# Designing a nanobody against inaD-like protein

Target, inaD-like protein from Laurasiatheria (possibly a single domain): MGPRTVEIIREPSDALGISIAGGKGSPLGDIPIFIAMIQASGVAARTQKLKVGDRIVSINGQPLDGLSHADVVNLLKNAYGRIILQVP

Starting nanobody: QVQLQESGGGLVQPGGSLRLSCIASGRTSSVFLIGWFRQVPGKERTFVSGIIWSNDNTYYVNSVKGRFTISRDRAKNTVYLQMNSLKPEDTAVYYCAAMEGPDQYLYWGQGTQVTVSS

In silico complex, binder last:
């Protein structure tokens, strides 16, 4: 199955509600980024299009390959408005 | 909390195969990944392979891709690491580990020795 696109709309008061694992400096080491948890109260859960274990390959067109765990955490923390995730 | 028991280590010649097993028991409700790390003396434990508990997605470090296969038996709460085409550089203590969220805390088994030598 090819990549799929998941759209999330996040207002300033919304919590995204995603934790990720993987990436440089993570407890697992430098493996591909994937969703570790989805909080039921967050806007990501409301899409019903994401699940634990989904790999994320890009955020708003930014490829995640080669980024550190911390870099990706910051990308997600600072993403508001229309957020486009590429999920394989 | 989760408890992990490894088995299946041993001495094998280069090119040989071994199958490691890890039985998970106790509380597993917050575990999202179970996998294998390995450690040579004087170095840190490094990730080898893991399987996502909810959907069986698998991950491998590049040095073992194509040679190692992780799988599990849900009925037995057991994770397997099939290790084929073993090389001397695969010699290590192999640890089963369970990762719990949201803090990504790791719980460890006691380790099983794998030795690849002529």
């Amino acid at each position: 199955m090819g990549p799929r696109t998941v759209e999330i709309i996040r207002e300033p008061s919304d919590a995204l509600g995603i934790s990720i694992a993987g990436g440089k400096g993570s407890p697992l080491g430098d493996i591909p980024i994937f969703i570790a948890m989805i909080q039921a109260s967050g806007v990501a859960a409301r899409t019903q299009k994401l699940k634990v274990g989904d790999r994320i390959v890009s955020i708003n067109g930014q490829p995640l390959d080669g980024l550190s765990h911390a870099d990706v955490v910051n990308l997600l923390k600072n993403a508001y408005g229309r957020i486009i995730l590429q999920v394989p | 909390q989760v408890q992990l028991q490894e088995s299946g280590g041993g001495l094998v010649q280069p090119g040989g195969s071994l199958r490691l097993s890890c039985i998970a028991s106790g509380r597993t409700s917050s575990v999202f990944l179970i996998g294998w790390f390995r450690q040579v003396p004087g170095k840190e434990r490094t990730f080898v392979s893991g399987i996502i508990w909810s959907n069986d997605n698998t991950y491998y470090v590049n040095s073992v891709k194509g040679r190692f296969t992780i799988s599990r038996d849900r009925a037995k709460n057991t994770v397997y690491l099939q290790m084929n085409s073993l090389k001397p550089e695969d010699t290590a203590v192999y640890y089963c580990a369970a990762m719990e969220g949201p803090d990504q805390y790791l719980y460890w088994g006691q380790g099983t020795q794998v030795t690849v030598s002529s």

The site on the target includes strand residues Ser19 to Ala21 and Phe34 to Met37, His69 in a helix, and loop residues such as Pro27, Leu28, Ile31, Pro32, Val52 and Gly53. Numbering is sequential along each chain, with no antibody numbering scheme.

Every structure and outcome here is a computational prediction, not a measurement. Each mutant is made from, and compared with, the current lead. At first that is the starting nanobody, which has no reliably predicted position on the target.

## The binding loops

What happens on changing phenylalanine 32 to leucine in CDR1 and tyrosine 59 to aspartate in CDR2?

Result: The mutant ranks worse. Two aromatic rings give way to smaller side chains, one charged. Neither design docks convincingly, so contacts cannot explain the drop.

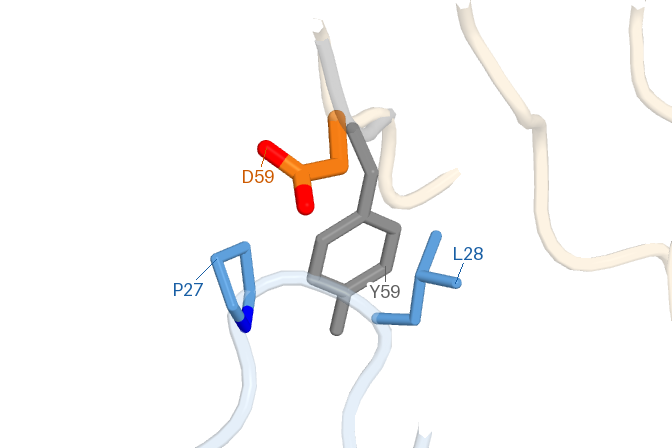
Tyrosine 59 to aspartate near target Pro27 and Leu28, with the old binder laid onto the new pose (old side chain gray, new orange, target residues blue). These views use one predicted model apiece and draw its polar contacts as dashes; the description keeps to bonds found in a majority of the models.

How does proline 102 to arginine, in CDR3, fare?

Result: It ranks better and becomes the current lead. A credible pose appears, with Arg102 lying against target Met37. Arginine's long carbon stem suits methionine, and replacing proline may also free the loop's backbone.

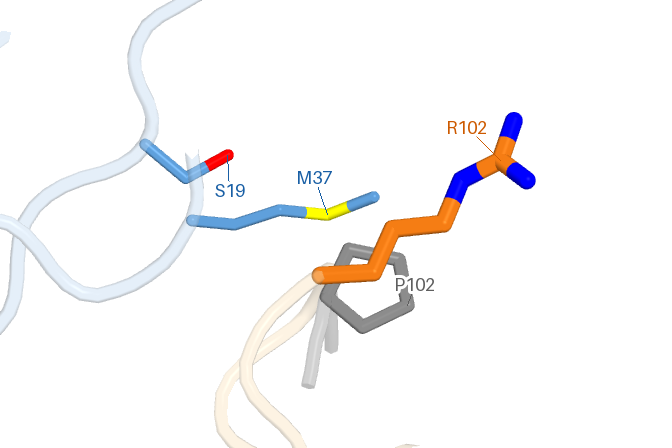
Proline 102 to arginine, with target Ser19 and Met37.

What about arginine 102 to phenylalanine with leucine 106 to threonine, both in CDR3?

Result: This pair ranks far worse. In the lead, Arg102 meets target Met37 and Leu106 meets target Pro27; the mutant has no dependable pose. A rigid ring may fit poorly at 102, or short, polar threonine may cover the proline badly.

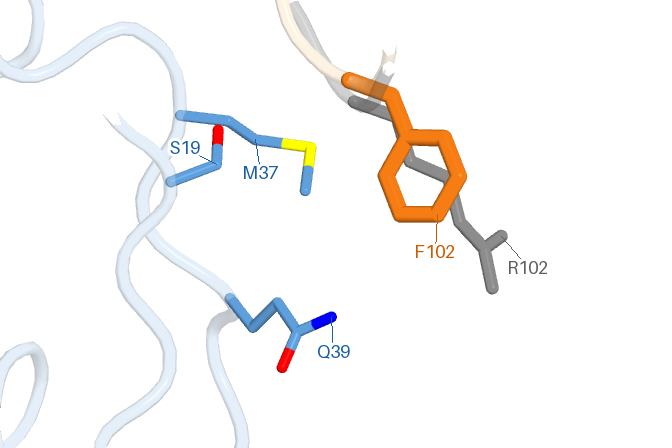
Arginine 102 to phenylalanine, with target Ser19, Met37 and Gln39.

What comes of serine 54 to alanine in CDR2 plus methionine 99 to phenylalanine in CDR3?

Result: The ranking is worse. Ala54 rests on target Val52, which serine only grazed, and Phe99 adds target Ala21 to methionine's contacts with Pro27 and Leu28. Binder Phe32 gains target Leu28 and Gln104 hydrogen-bonds to target His69, while framework Phe37 leaves target Pro27. The added contacts do not account for the decline.

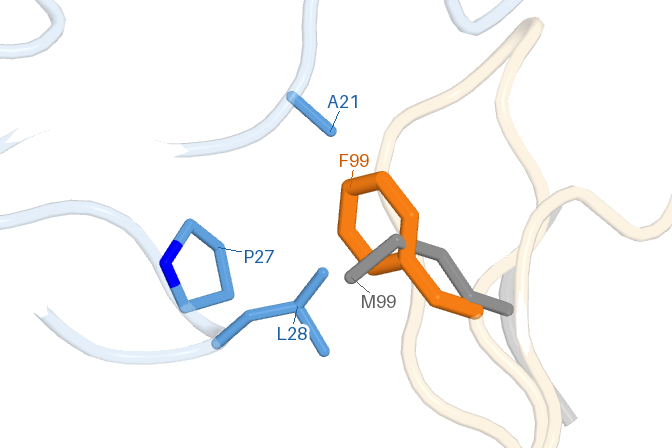
Methionine 99 to phenylalanine, with target Ala21, Pro27 and Leu28.

## CDR2 and the surface around target Phe34

How does tyrosine 59 to leucine fare alongside glutamine 104 to glutamate in CDR3?

Result: It ranks about the same, and the lead stays. Leu59 keeps tyrosine's contact with target Phe34, but charged Glu104 gives up glutamine's contact with target Ala21. The pose shifts: binder Phe47 trades target Leu28 for Pro32, and Ile52 trades target Phe34 for Val52. Gains and losses may cancel.

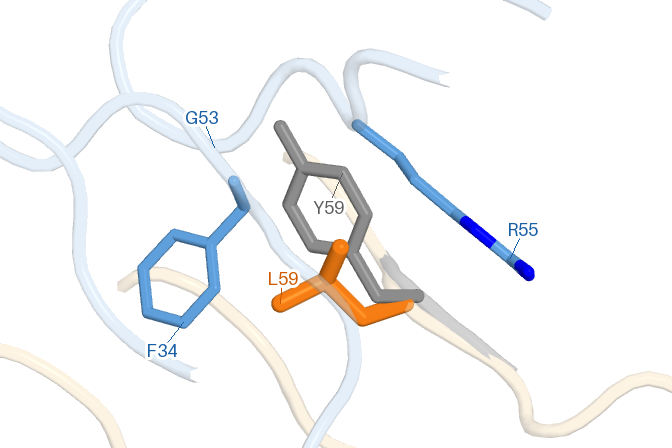
Tyrosine 59 to leucine, with target Phe34, Gly53 and Arg55 and the old binder laid onto the new pose.

What follows from serine 30 to glycine in CDR1 and asparagine 57 to glycine in CDR2?

Result: The mutant ranks far better, and both substitutions are carried forward. Ser30 had no stable contact, Asn57 only brushed target Gly53, and neither glycine holds onto the target, so direct contacts do not explain the gain. Glycine allows unusual backbone angles, which may help one or both loops settle.

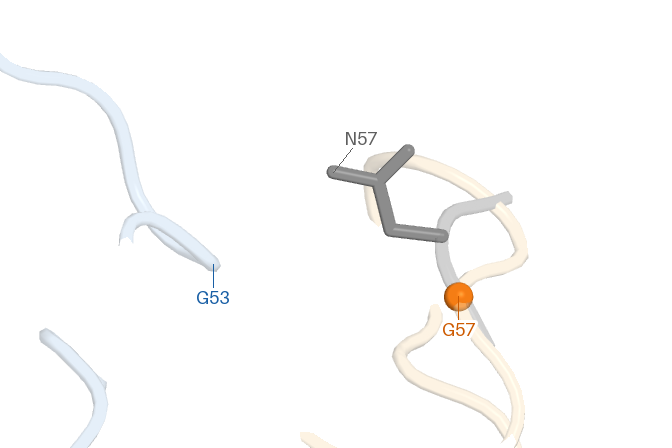
Asparagine 57 to glycine, with target Gly53.

What of leucine 33 to phenylalanine in CDR1, with tyrosine 59 to phenylalanine?

Result: Together they rank far worse. Phe33 keeps target Leu28 and adds Phe34; Phe59 keeps target Phe34 and adds Arg55. New hydrogen bonds form elsewhere, but the lead's bonds from Ser54 to the target Val52 backbone and from the Arg102 backbone to target Ser19 disappear. Extra bulk at 33 or the missing hydroxyl at 59 could be responsible.

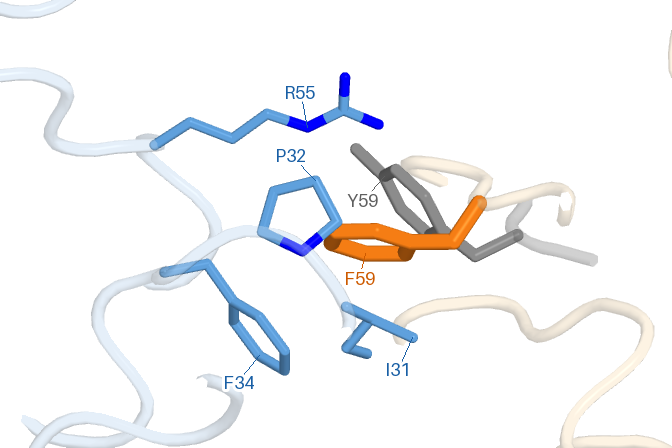
Tyrosine 59 to phenylalanine, with target Ile31, Pro32, Phe34 and Arg55.

What does phenylalanine 32 to tyrosine do by itself?

Result: It ranks far worse. Phe32 sits on target Ala21, Phe34 and Ala36, whereas the mutant cannot be placed with confidence. Only a hydroxyl is added, suggesting that this nonpolar patch lacks the room or a hydrogen-bond partner for it.

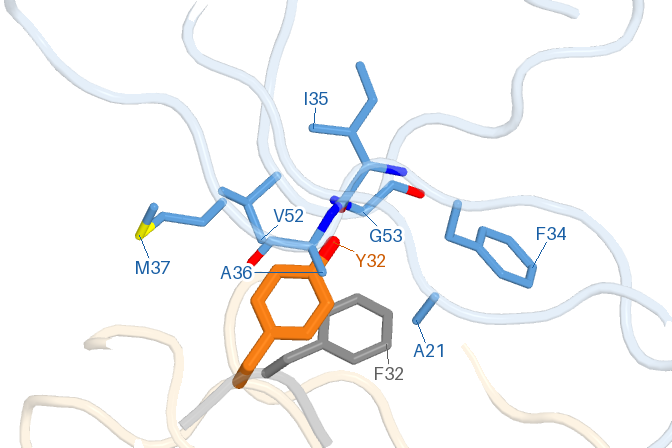
Phenylalanine 32 to tyrosine, laid onto the earlier pose, with target Ala21, Phe34, Ala36 and neighbors.

And tyrosine 59 to histidine, combined with glycine 101 to threonine in CDR3?

Result: The combination ranks far worse. His59 retains target Phe34 and hydrogen-bonds to the target Gly53 backbone. Thr101 presses on target Met37, where glycine just skimmed Ser19, Ala36 and Met37. Binder Leu33 loses target Leu28, and the Ser54 and Arg102 hydrogen bonds break. A side chain at 101 may crowd CDR3, though histidine could also contribute.

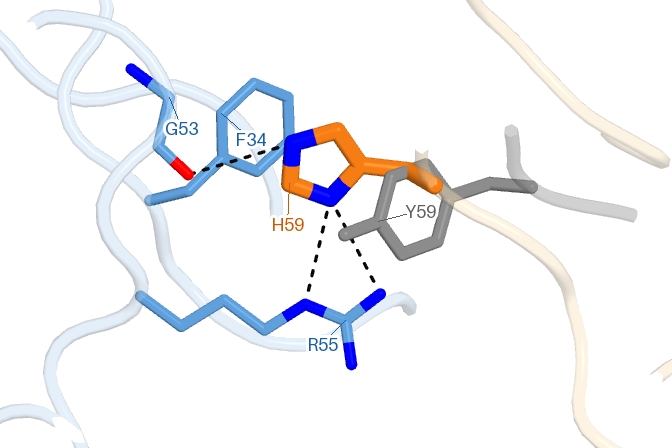
Tyrosine 59 to histidine, with target Phe34, Gly53 and Arg55.

How does tyrosine 59 to serine do alone?

Result: This mutant ranks far worse. Tyrosine lay against target Phe34; with serine, no trustworthy pose remains. Both carry a hydroxyl, so the position probably needs a larger side chain's reach and packing surface.

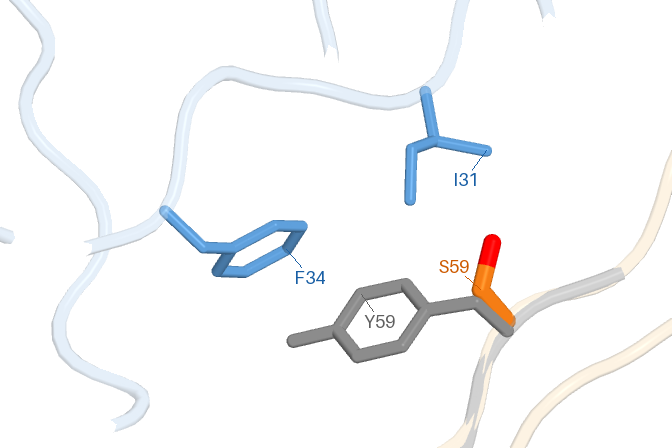
Tyrosine 59 to serine, laid onto the earlier pose, with target Ile31 and Phe34.

## The target's Pro27 loop and neighboring strands

What happens with serine 54 to alanine and methionine 99 to leucine?

Result: The mutant ranks better and takes over as lead, with both substitutions. Ala54 replaces serine's hydrogen bond to target Val52 with nonpolar contact, while Leu99 covers target Pro27 and Leu28 as methionine did. Binder Phe37 gains target Leu28, and Gln104 gains target Pro27 and His69. Compact leucine may let its neighbors close in, but neither substitution is tested alone.

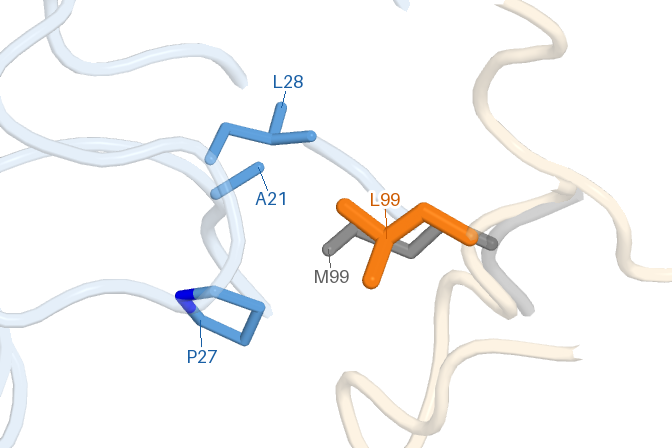
Methionine 99 to leucine, with target Ala21, Pro27 and Leu28.

What is the effect of phenylalanine 32 to tryptophan?

Result: The ranking is far worse. Phe32 touches target Ala21, Phe34, Ala36 and now Val52; Trp32 keeps only Ala36 and moves toward Ser19 and Met37. Binder Ala54 loses target Val52, Tyr59 loses target Pro32, and Arg102 loses its hydrogen bond. As with tyrosine, the larger ring seems not to fit.

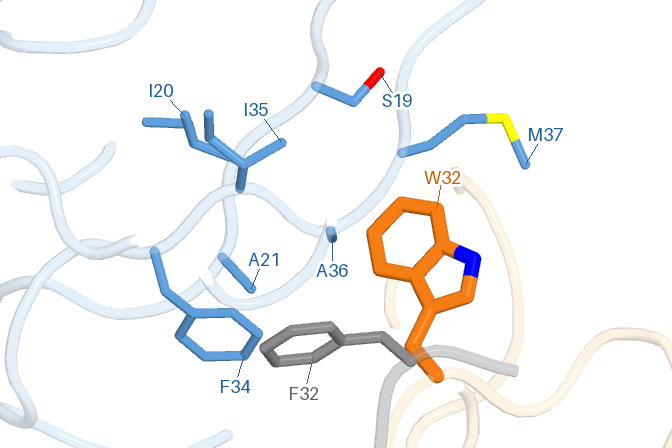
Phenylalanine 32 to tryptophan, with target Ser19, Ala21, Phe34, Ala36, Met37 and neighbors.

How do glycine 101 to methionine and glutamine 104 to methionine fare together?

Result: They rank far worse, and no convincing pose survives. In the lead, Gly101 lies close to target Ser19, Ala36 and Met37, while Gln104 hydrogen-bonds to the target Ile20 backbone and touches Ala21, Pro27 and His69. Methionine cannot replace that amide's bond at 104 and may be too bulky at 101.

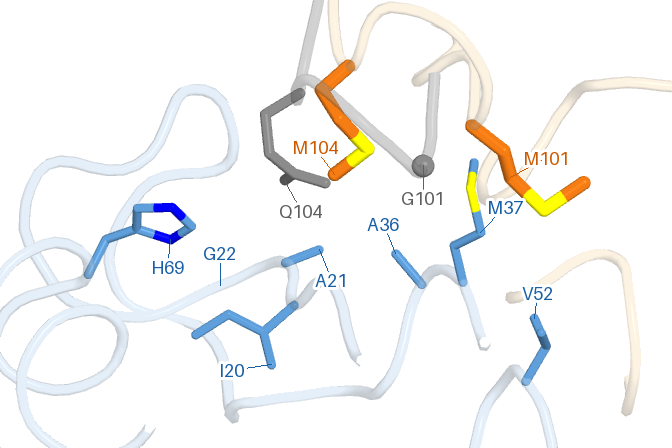
Glutamine 104 to methionine and glycine 101 to methionine, with target Ile20, Ala21, Ala36, Met37, His69 and neighbors.

What about leucine 99 to phenylalanine with glycine 101 to alanine?

Result: This mutant ranks worse. Phe99 adds target Ala21 to Pro27 and Leu28, and Ala101 firms up glycine's light touch on target Ala36 and Met37. However, Gln104 loses target Ala21 and Pro27, and Arg102 loses its bond to target Ser19. Added bulk at either position may displace these CDR3 neighbors.

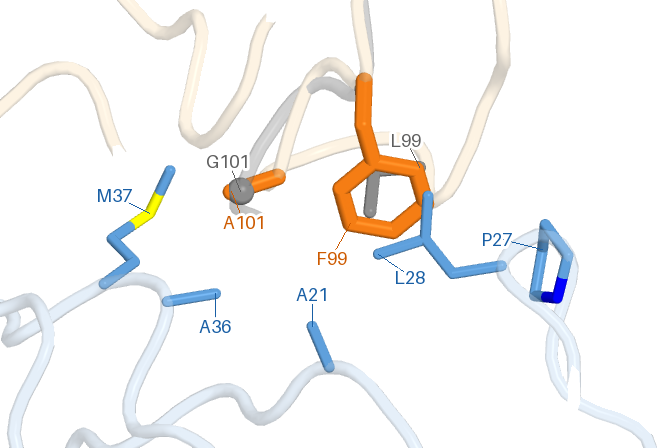
Leucine 99 to phenylalanine and glycine 101 to alanine, with target Ala21, Pro27, Leu28, Ala36 and Met37.

What comes of pairing tyrosine 59 to histidine with leucine 106 to isoleucine?

Result: The pair ranks far worse. Tyr59, which in this lead rests on target Ile31 and Pro32, gives way to a histidine on Phe34 and Arg55. Residue 106 moves from target Pro27 to Leu28. The whole pose shifts, taking binder Leu33, Phe37 and Phe47 off target Leu28, and breaking up that hydrophobic cluster is a plausible cost.

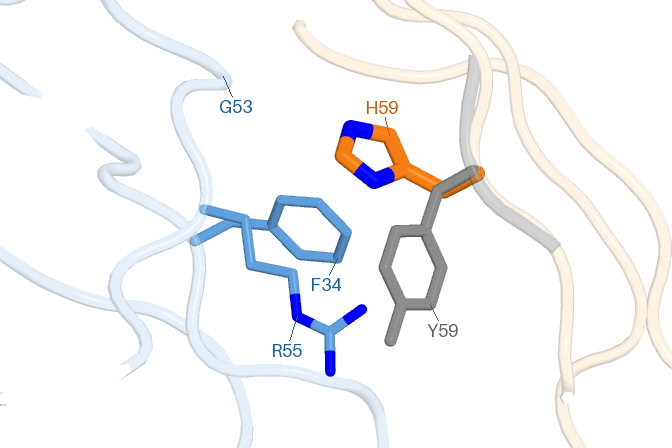
Tyrosine 59 to histidine, with target Phe34, Gly53 and Arg55 and the old binder laid onto the new pose.

And tyrosine 59 to leucine with glycine 101 to isoleucine?

Result: It ranks far worse. Leu59 meets target Phe34 instead of Ile31 and Pro32, and Ile101 fills glycine's space against target Ala36 and Met37. Again Arg102 loses its hydrogen bond and Gln104 loses target Ala21 and Pro27. The resemblance to the Ala101 mutant points toward crowding at 101, without clearing Leu59.

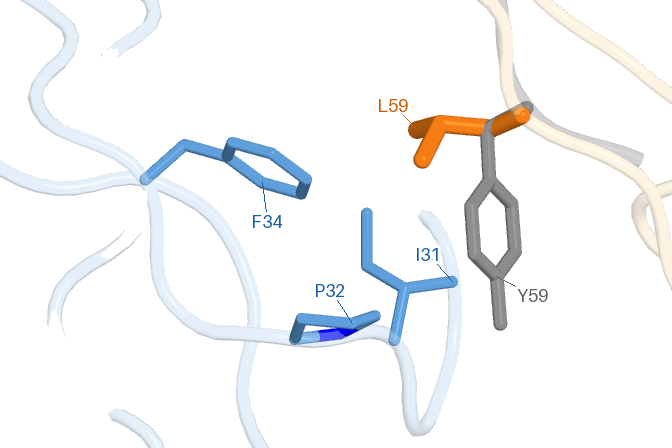
Tyrosine 59 to leucine, with target Ile31, Pro32 and Phe34.

What does arginine 102 to proline, the starting residue, do here?

Result: The reversal ranks far worse. Arg102 packs against target Met37 and bonds to target Ser19 through its backbone; Pro102 makes no lasting contact. Proline lacks both arginine's reach and a backbone NH, and it restricts the loop's shape, any of which could matter.

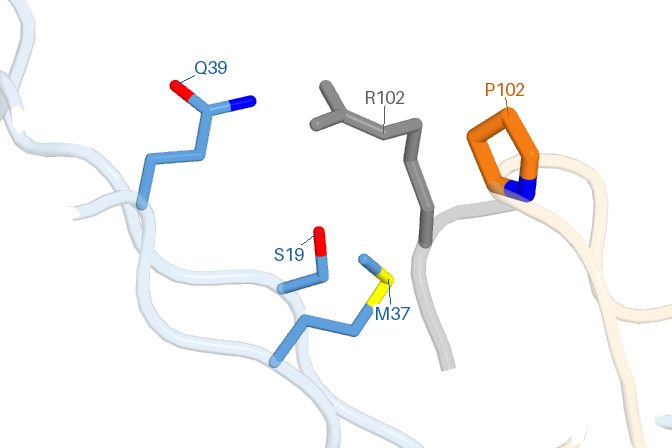
Arginine 102 to proline, with target Ser19, Met37 and Gln39.

## What this target wants from a binder

The best design overall carries Gly30, Ala54, Gly57, Leu99 and Arg102. It ranks far better than the start, and its interface is predicted with confidence.

Final nanobody: QVQLQESGGGLVQPGGSLRLSCIASGRTSGVFLIGWFRQVPGKERTFVSGIIWANDGTYYVNSVKGRFTISRDRAKNTVYLQMNSLKPEDTAVYYCAALEGRDQYLYWGQGTQVTVSS

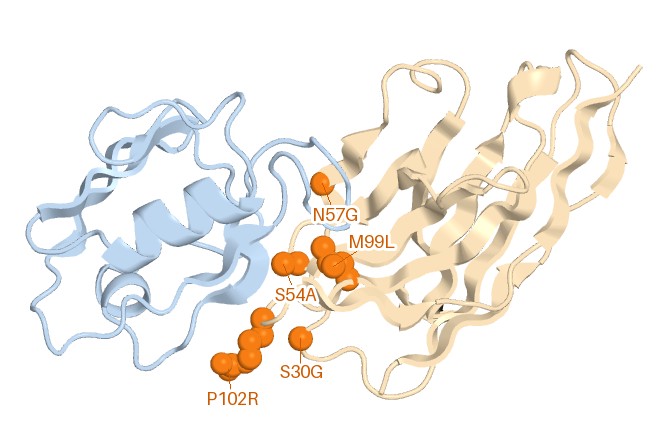
The final complex, target in pale blue and binder in pale orange, with side chains that differ from the start as orange spheres.

The predictions favor a closely fitted, largely hydrophobic interface. Binder Phe32 covers target Ala21, Phe34, Ala36 and Val52, flanked by binder Ile52 on Phe34 and small, nonpolar Ala54 on Val52. Binder Leu33, Phe37, Phe47, Leu99 and Leu106 surround the target's Pro27 and Leu28, while Tyr59 provides a large side chain for target Ile31 and Pro32.

In CDR3, they favor arginine at 102, with its side chain on target Met37 and its backbone bonded to Ser19, and glutamine at 104, whose amide suits the target Ile20 backbone. Glycine is preferred at 101 and, as a pair, at 30 and 57.

The clearest things to avoid are tyrosine or tryptophan at 32, serine at 59 and proline at 102, each tested alone. Phenylalanine at 99 and any side chain at 101 also look unfavorable, though only paired substitutions support this. Extra contact is of doubtful value when it costs the packing and hydrogen bonds already in place.